Designing an antibody Fv against a Tumebacillus DUF2922 domain-containing protein

The target sequence, from a DUF2922 domain-containing protein of Tumebacillus: MQRNLELNFMTNLKKKAKLIIPEPKPNLTVTEIHNVMDLVIQKGIFGFPQGLAVEKLSARIVESNVVKIEL

The starting design, numbered sequentially along each chain: VH: EVQLVQSGAEVKKPGSSVKVSCKASGGTFSDYATSWVRQAPGQGLEWMGVIIPILGTANYAQKFQGRVTITADESTSTAYMELSSLRSEDTAVYYCARYRSGTDSAPSWGQGTLVTVSS VL: NFMLTQPHSVSESPGKTVTISCTRSSGNVGNPFRQWYQQRPGSAPTTVIYEGSKRPSGVPDRFSGSIDSSSNSASLTISGLKTEDEADYYCQSADESDKGQVFGGGTKLTVL

The two are predicted to dock like this:
Amino acid sequence: MQRNLELNFMTNLKKKAKLIIPEPKPNLTVTEIHNVMDLVIQKGIFGFPQGLAVEKLSARIVESNVVKIEL
Amino acid sequence: EVQLVQSGAEVKKPGSSVKVSCKASGGTFSDYATSWVRQAPGQGLEWMGVIIPILGTANYAQKFQGRVTITADESTSTAYMELSSLRSEDTAVYYCARYRSGTDSAPSWGQGTLVTVSS
Amino acid sequence: NFMLTQPHSVSESPGKTVTISCTRSSGNVGNPFRQWYQQRPGSAPTTVIYEGSKRPSGVPDRFSGSIDSSSNSASLTISGLKTEDEADYYCQSADESDKGQVFGGGTKLTVL
Repeated sequence: MQRNLELNFMTNLKKKAKLIIPEPKPNLTVTEIHNVMDLVIQKGIFGFPQGLAVEKLSARIVESNVVKIEL
Repeated sequence: EVQLVQSGAEVKKPGSSVKVSCKASGGTFSDYATSWVRQAPGQGLEWMGVIIPILGTANYAQKFQGRVTITADESTSTAYMELSSLRSEDTAVYYCARYRSGTDSAPSWGQGTLVTVSS
Repeated sequence: NFMLTQPHSVSESPGKTVTISCTRSSGNVGNPFRQWYQQRPGSAPTTVIYEGSKRPSGVPDRFSGSIDSSSNSASLTISGLKTEDEADYYCQSADESDKGQVFGGGTKLTVL
């Protein structure tokens, strides 16, 4: 099972930008996620083609399974 | 206030690797990022990459992709930067900087680590 | 990829005002977020402006930052110059292509 943490932001250009973190550590708290998203907004440590992140929209864990079918 | 203390100066041969440490005292671990910036003699600042320890991932400048590895050990509040396949052009002072969210959150900088690459 | 271009050097007398420019060569003008760092000889950099115009605690209000979207540039203005302001100054902007950061080439400020 593959897990991704997706952090979604609104930009200063009124577009959505997403930061994807593969295989995040287990047991991330809501407070820790808020603090990290605040880092992105306040310090601009990541650039996005959609503009500068200015607002937190959502955070989610996306899980996927891949079943290999041997031919 | 958070103080960042980096490992001591190193002299390296071309083709080898160097690993610089950056230890933080004070502050919290869950609300920061650590970046690495270098400065060749007489030159400007050059961003190398960043790690957000709580996320367990790093992001690297394209110039250094494949040669740099940035890691962190939350239990010791220490970040590391390893640069491989060293060339004379890698001679520089290497700085760590810690970024935190919140009010009055200017980045804190380490004292710098001189890495000299000579034949 | 883009460059941040700064003048190589500027000089001015104590008590006067200087403005250091930082121009982004290309890219998204809607990404104007800029920091400014001061570096004295032999020392690590320190932040004097973040988020384009905010001052950290301990940075005097004679330091100010501004952004001009029409010229894709940022400016650091230092009024009431003091000899202690003699340093190198670097701008920084986010790099959307690397999801990282770019520094300007630096400006040596001399206070005569």

All structures and outcomes here are predicted by a model, and none has been measured in an experiment.

Step 1. What does VH L55V do to the starting design?

Prediction: It performs about the same in silico. In CDR-H2, leucine lies against target I21 and V36, while the shorter valine keeps I21 and exchanges V36 for L28. One hydrophobic contact probably stands in for another. The starting design is retained.

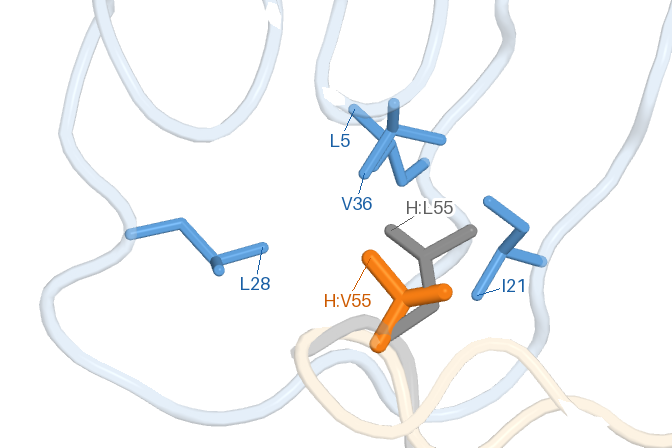
VH L55V beside target I21, L28 and V36, with the old side chain gray, the new one orange and target residues blue. Throughout, dashed lines are the polar contacts of just the one model drawn; the text follows the consensus of the predictions, so the two can differ.

Step 2. How does VL E51N fare?

Prediction: This edit underperforms the starting design and is dropped. Both glutamate and asparagine touch target Q42 from CDR-L2. Elsewhere, VH I52 loses target V36, while VH S101 gains target N35 and VL K99 gains target F46. These mixed shifts do not clearly explain the decline.

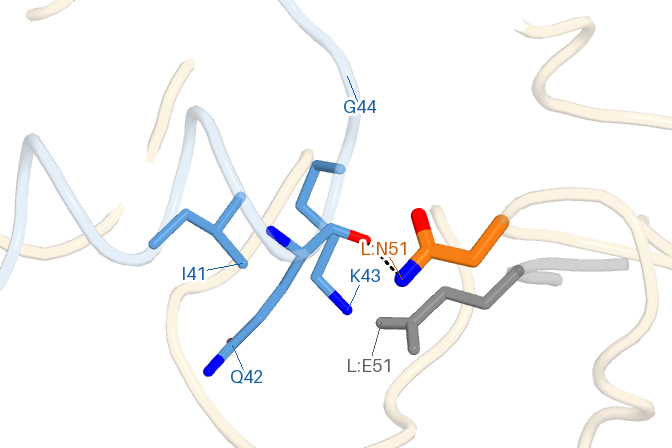
VL E51N near target Q42, K43 and G44.

Step 3. What happens with VH G102I/VL F33D?

Prediction: The pair underperforms by a wide margin, and neither edit is kept. Beforehand, VH G102 in CDR-H3 hydrogen bonds through its backbone to target Q42, and VL F33 in CDR-L1 rests against target Q42 and K43. The variant cannot be placed reliably on the target, so its contacts are unknown. A branched side chain may crowd the glycine site, or aspartate may be a poor substitute for an aromatic surface, but the effects cannot be separated.

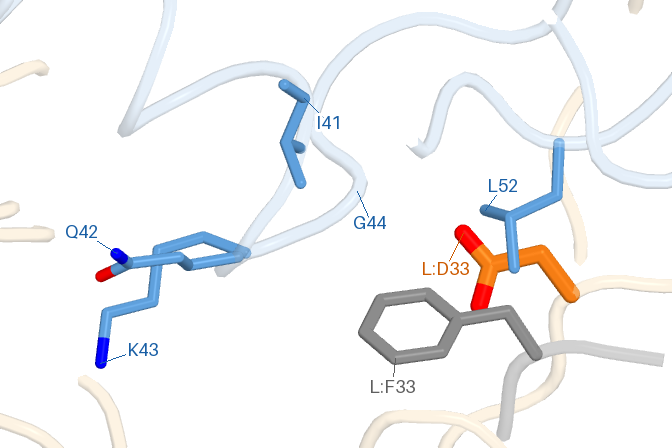
VL F33D with target I41, Q42, K43, G44 and L52.

Step 4. How does VH G102L compare with the best design so far?

Prediction: It underperforms in silico, so glycine stays. Leucine reaches target N35, but the backbone hydrogen bond to target Q42 disappears. Nearby, VH S101 loses target D38 and VH S105 loses a hydrogen bond to target K43. New contacts from VH Y32 and VL Q101 apparently do not compensate. The flexibility of glycine may be what lets this loop present its backbone to the target helix.

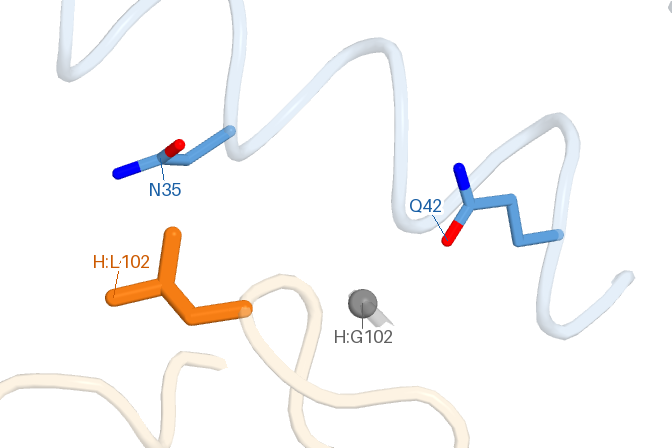
VH G102L with target N35 and Q42.

Step 5. What is the effect of VH L55M?

Prediction: The result is essentially a tie, and leucine remains. Methionine meets target I21 and V36, just as leucine does. Together with the valine result, this suggests that the patch accepts several nonaromatic hydrophobic shapes.

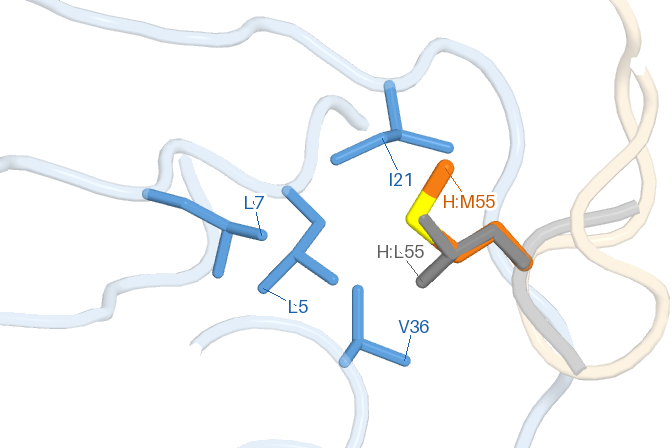
VH L55M among target L5, L7, I21 and V36.

Step 6. What does VL P32Y do?

Prediction: It outperforms the starting design in silico and becomes the best design so far. Proline at this CDR-L1 position has no lasting contact with the target. Tyrosine lies against target G47, G51 and L52 and hydrogen bonds to the backbone of target F48, P49 and G51. A loop containing glycines leaves its backbone accessible, which plausibly suits a flat ring tipped with a hydroxyl. VL N31 also engages target N12 and L13, and VL K99 meets target F46, although VH S105 gives up a hydrogen bond to target K43.

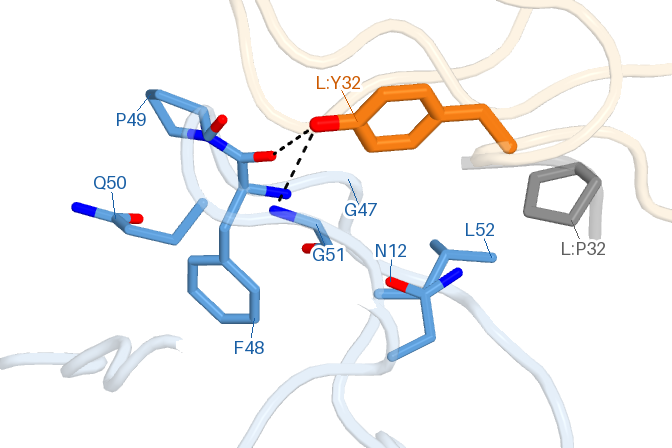
VL P32Y with target N12 and the stretch from G47 to L52.

Step 7. How does VH I52F fare?

Prediction: Phenylalanine underperforms the best design so far and is set aside. Isoleucine in CDR-H2 contacts target V36, I45 and F46. The ring keeps these and adds target L39 and V40, but its surroundings shift. VH V50 and L55 gain contacts, while VH I54 loses target L28, VH S101 loses target D38 and VL K99 loses target F46. The extra bulk may disturb the wider fit even as it touches more of the target.

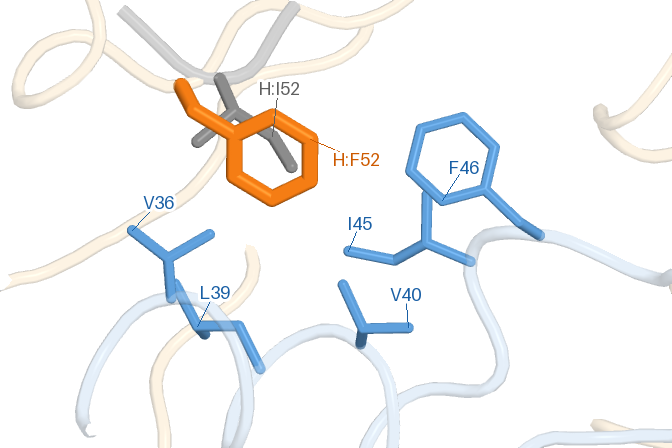
VH I52F among target V36, L39, V40, I45 and F46.

Step 8. What happens with VH N59D?

Prediction: The variant underperforms, leaving asparagine in place. Either residue touches target F46 from CDR-H2, but aspartate brings a negative charge beside that nonpolar ring, which is probably costly to shield from water. In addition, VL Y32 loses its hydrogen bond to the backbone of target P49, and VL K99 parts from target F48.

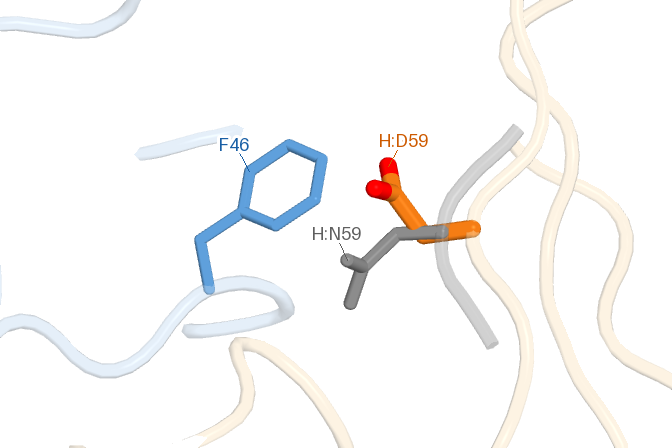
VH N59D next to target F46.

Step 9. What is the effect of VH L55F/VL Q101I?

Prediction: Together they underperform in silico, and both are discarded. VH F55 keeps target I21 and V36 and extends to target L7 and L19. In CDR-L3, VL Q101 hydrogen bonds to the backbone of target G44 and I45, whereas isoleucine has no polar side chain group and finds no stable contact. VL R34 gains a bond to the backbone of target Q42. Losing the glutamine bonds is a plausible cause of the decline, though neither edit is tested alone.

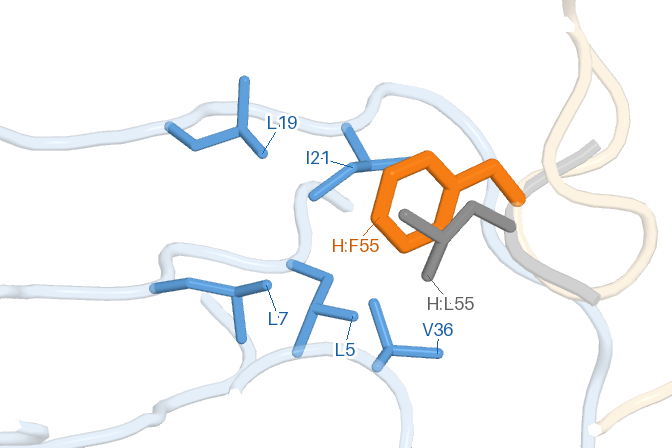
VH L55F among target L7, L19, I21 and V36.

Step 10. How does VH S101L compare with the best design so far?

Prediction: Leucine outperforms serine and is carried forward alongside VL P32Y. Serine in CDR-H3 touches target D38 and L39, and leucine extends this footprint to target N35 and Q42. These residues line one face of a helix, so a longer hydrophobic side chain probably covers that face better. VH D31 loses its contact with target N35 in the process.

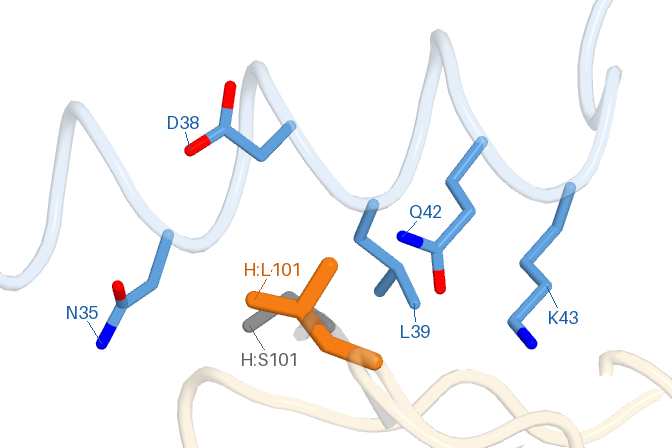
VH S101L with target N35, D38, L39 and Q42.

Step 11. What does VH D31T/R100E do?

Prediction: The pair outperforms the best design so far in silico, and both edits are kept. In CDR-H1, aspartate only grazes target L39, whereas threonine settles against target N35, V36 and L39. In CDR-H3, arginine and glutamate both bond to target K43 through their own backbone. VH I52 also trades target I45 for L39. Threonine may suit the partly hydrophobic helix face, and glutamate may complement the positive lysine, but neither edit can be credited separately.

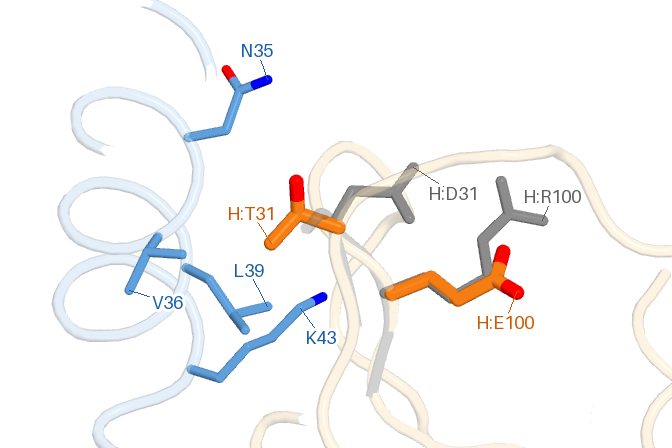
VH D31T/R100E with target N35, V36, L39 and K43.

Step 12. How does VH S105N fare?

Prediction: Performance is about level, and the edit is not adopted. Serine in CDR-H3 now only brushes target Q42 and K43, while asparagine forms a hydrogen bond to that lysine. Such a bond may add little when it merely replaces bonds to water.

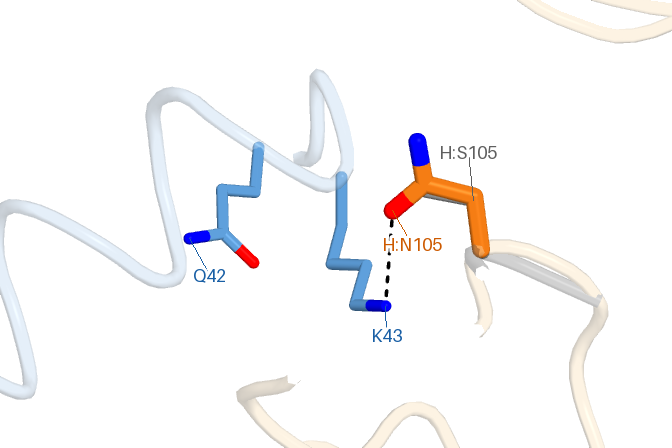
VH S105N near target Q42 and K43.

Step 13. What happens with VL R34T?

Prediction: It roughly matches the best design so far, which keeps its arginine. That CDR-L1 residue bonds to the backbone of target K43 and touches target G44, while threonine makes no persistent contact. Meanwhile VL N31 moves from target N12 and L13 to P49 and G51, VH L55 gains a backbone bond with target K25, and VH I54 loses target L28. The gains may offset the losses.

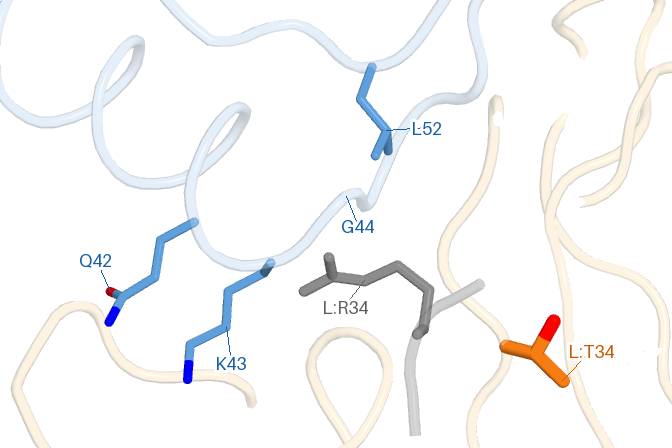
VL R34T with target Q42, K43, G44 and L52.

Step 14. What is the effect of VL N31V?

Prediction: Little changes in silico, so asparagine stays. Both residues touch target L13 from CDR-L1 and use their backbone to bond to target N12, which may explain why the swap is tolerated. An added contact between VL E96 and target F48 brings no evident benefit.

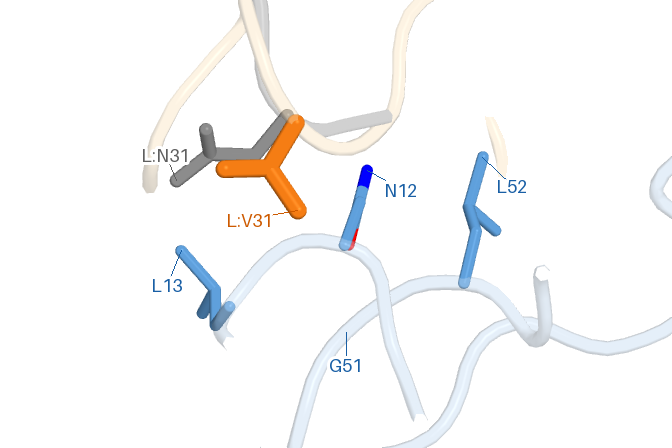
VL N31V near target N12, L13, G51 and L52.

Step 15. What does VH Y32G do?

Prediction: It neither outperforms nor underperforms to any clear degree, and tyrosine is retained. Either residue at this CDR-H1 position makes only glancing contact with target L39, so the ring seems to contribute little. Nearby, VH L101 picks up target Q42 while VH T31 loses target L39.

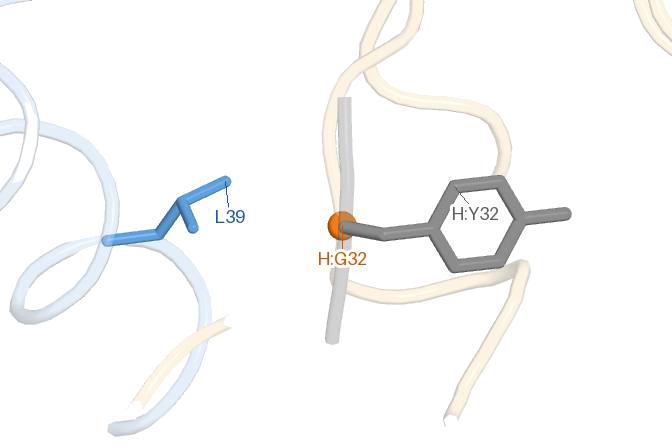
VH Y32G beside target L39.

The best design overall comes from step 11 and carries VH D31T/R100E/S101L with VL P32Y. It outperforms the starting design by a large margin in silico, and its interface is predicted with confidence.

Its sequence: VH: EVQLVQSGAEVKKPGSSVKVSCKASGGTFSTYATSWVRQAPGQGLEWMGVIIPILGTANYAQKFQGRVTITADESTSTAYMELSSLRSEDTAVYYCARYELGTDSAPSWGQGTLVTVSS VL: NFMLTQPHSVSESPGKTVTISCTRSSGNVGNYFRQWYQQRPGSAPTTVIYEGSKRPSGVPDRFSGSIDSSSNSASLTISGLKTEDEADYYCQSADESDKGQVFGGGTKLTVL

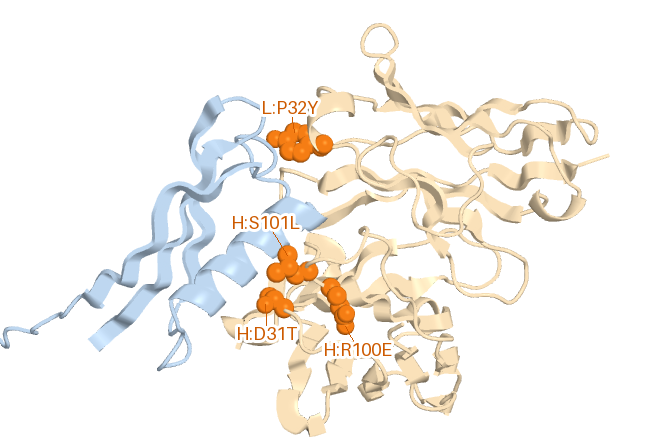
The whole final complex, with the target pale blue, the binder pale orange and side chains that differ from the start as orange spheres.

On the target helix from N35 to K43, the predictions favor leucine at VH 101 and glycine at VH 102, with the CDR-H3 backbone hydrogen bonding to target Q42 and K43. Threonine at VH 31 and glutamate at VH 100 are favored as a pair. Along the target loop from G44 to L52, they favor side chains that can bond to exposed backbone: tyrosine at VL 32 and, less certainly, glutamine at VL 101. The hydrophobic surface around target I21, V36, L39 and F46 is served by isoleucine at VH 52, by leucine, valine or methionine at VH 55, and by neutral asparagine at VH 59.

The predictions disfavor bulk at VH 102, phenylalanine at VH 52, aspartate at VH 59 and asparagine in place of VL E51, as well as the combinations VH G102I/VL F33D and VH L55F/VL Q101I. They are largely indifferent to the edits tried at VH 32, VH 105, VL 31 and VL 34. Overall, they favor side chains that add coverage while preserving the hydrogen bonds along the backbones of both partners.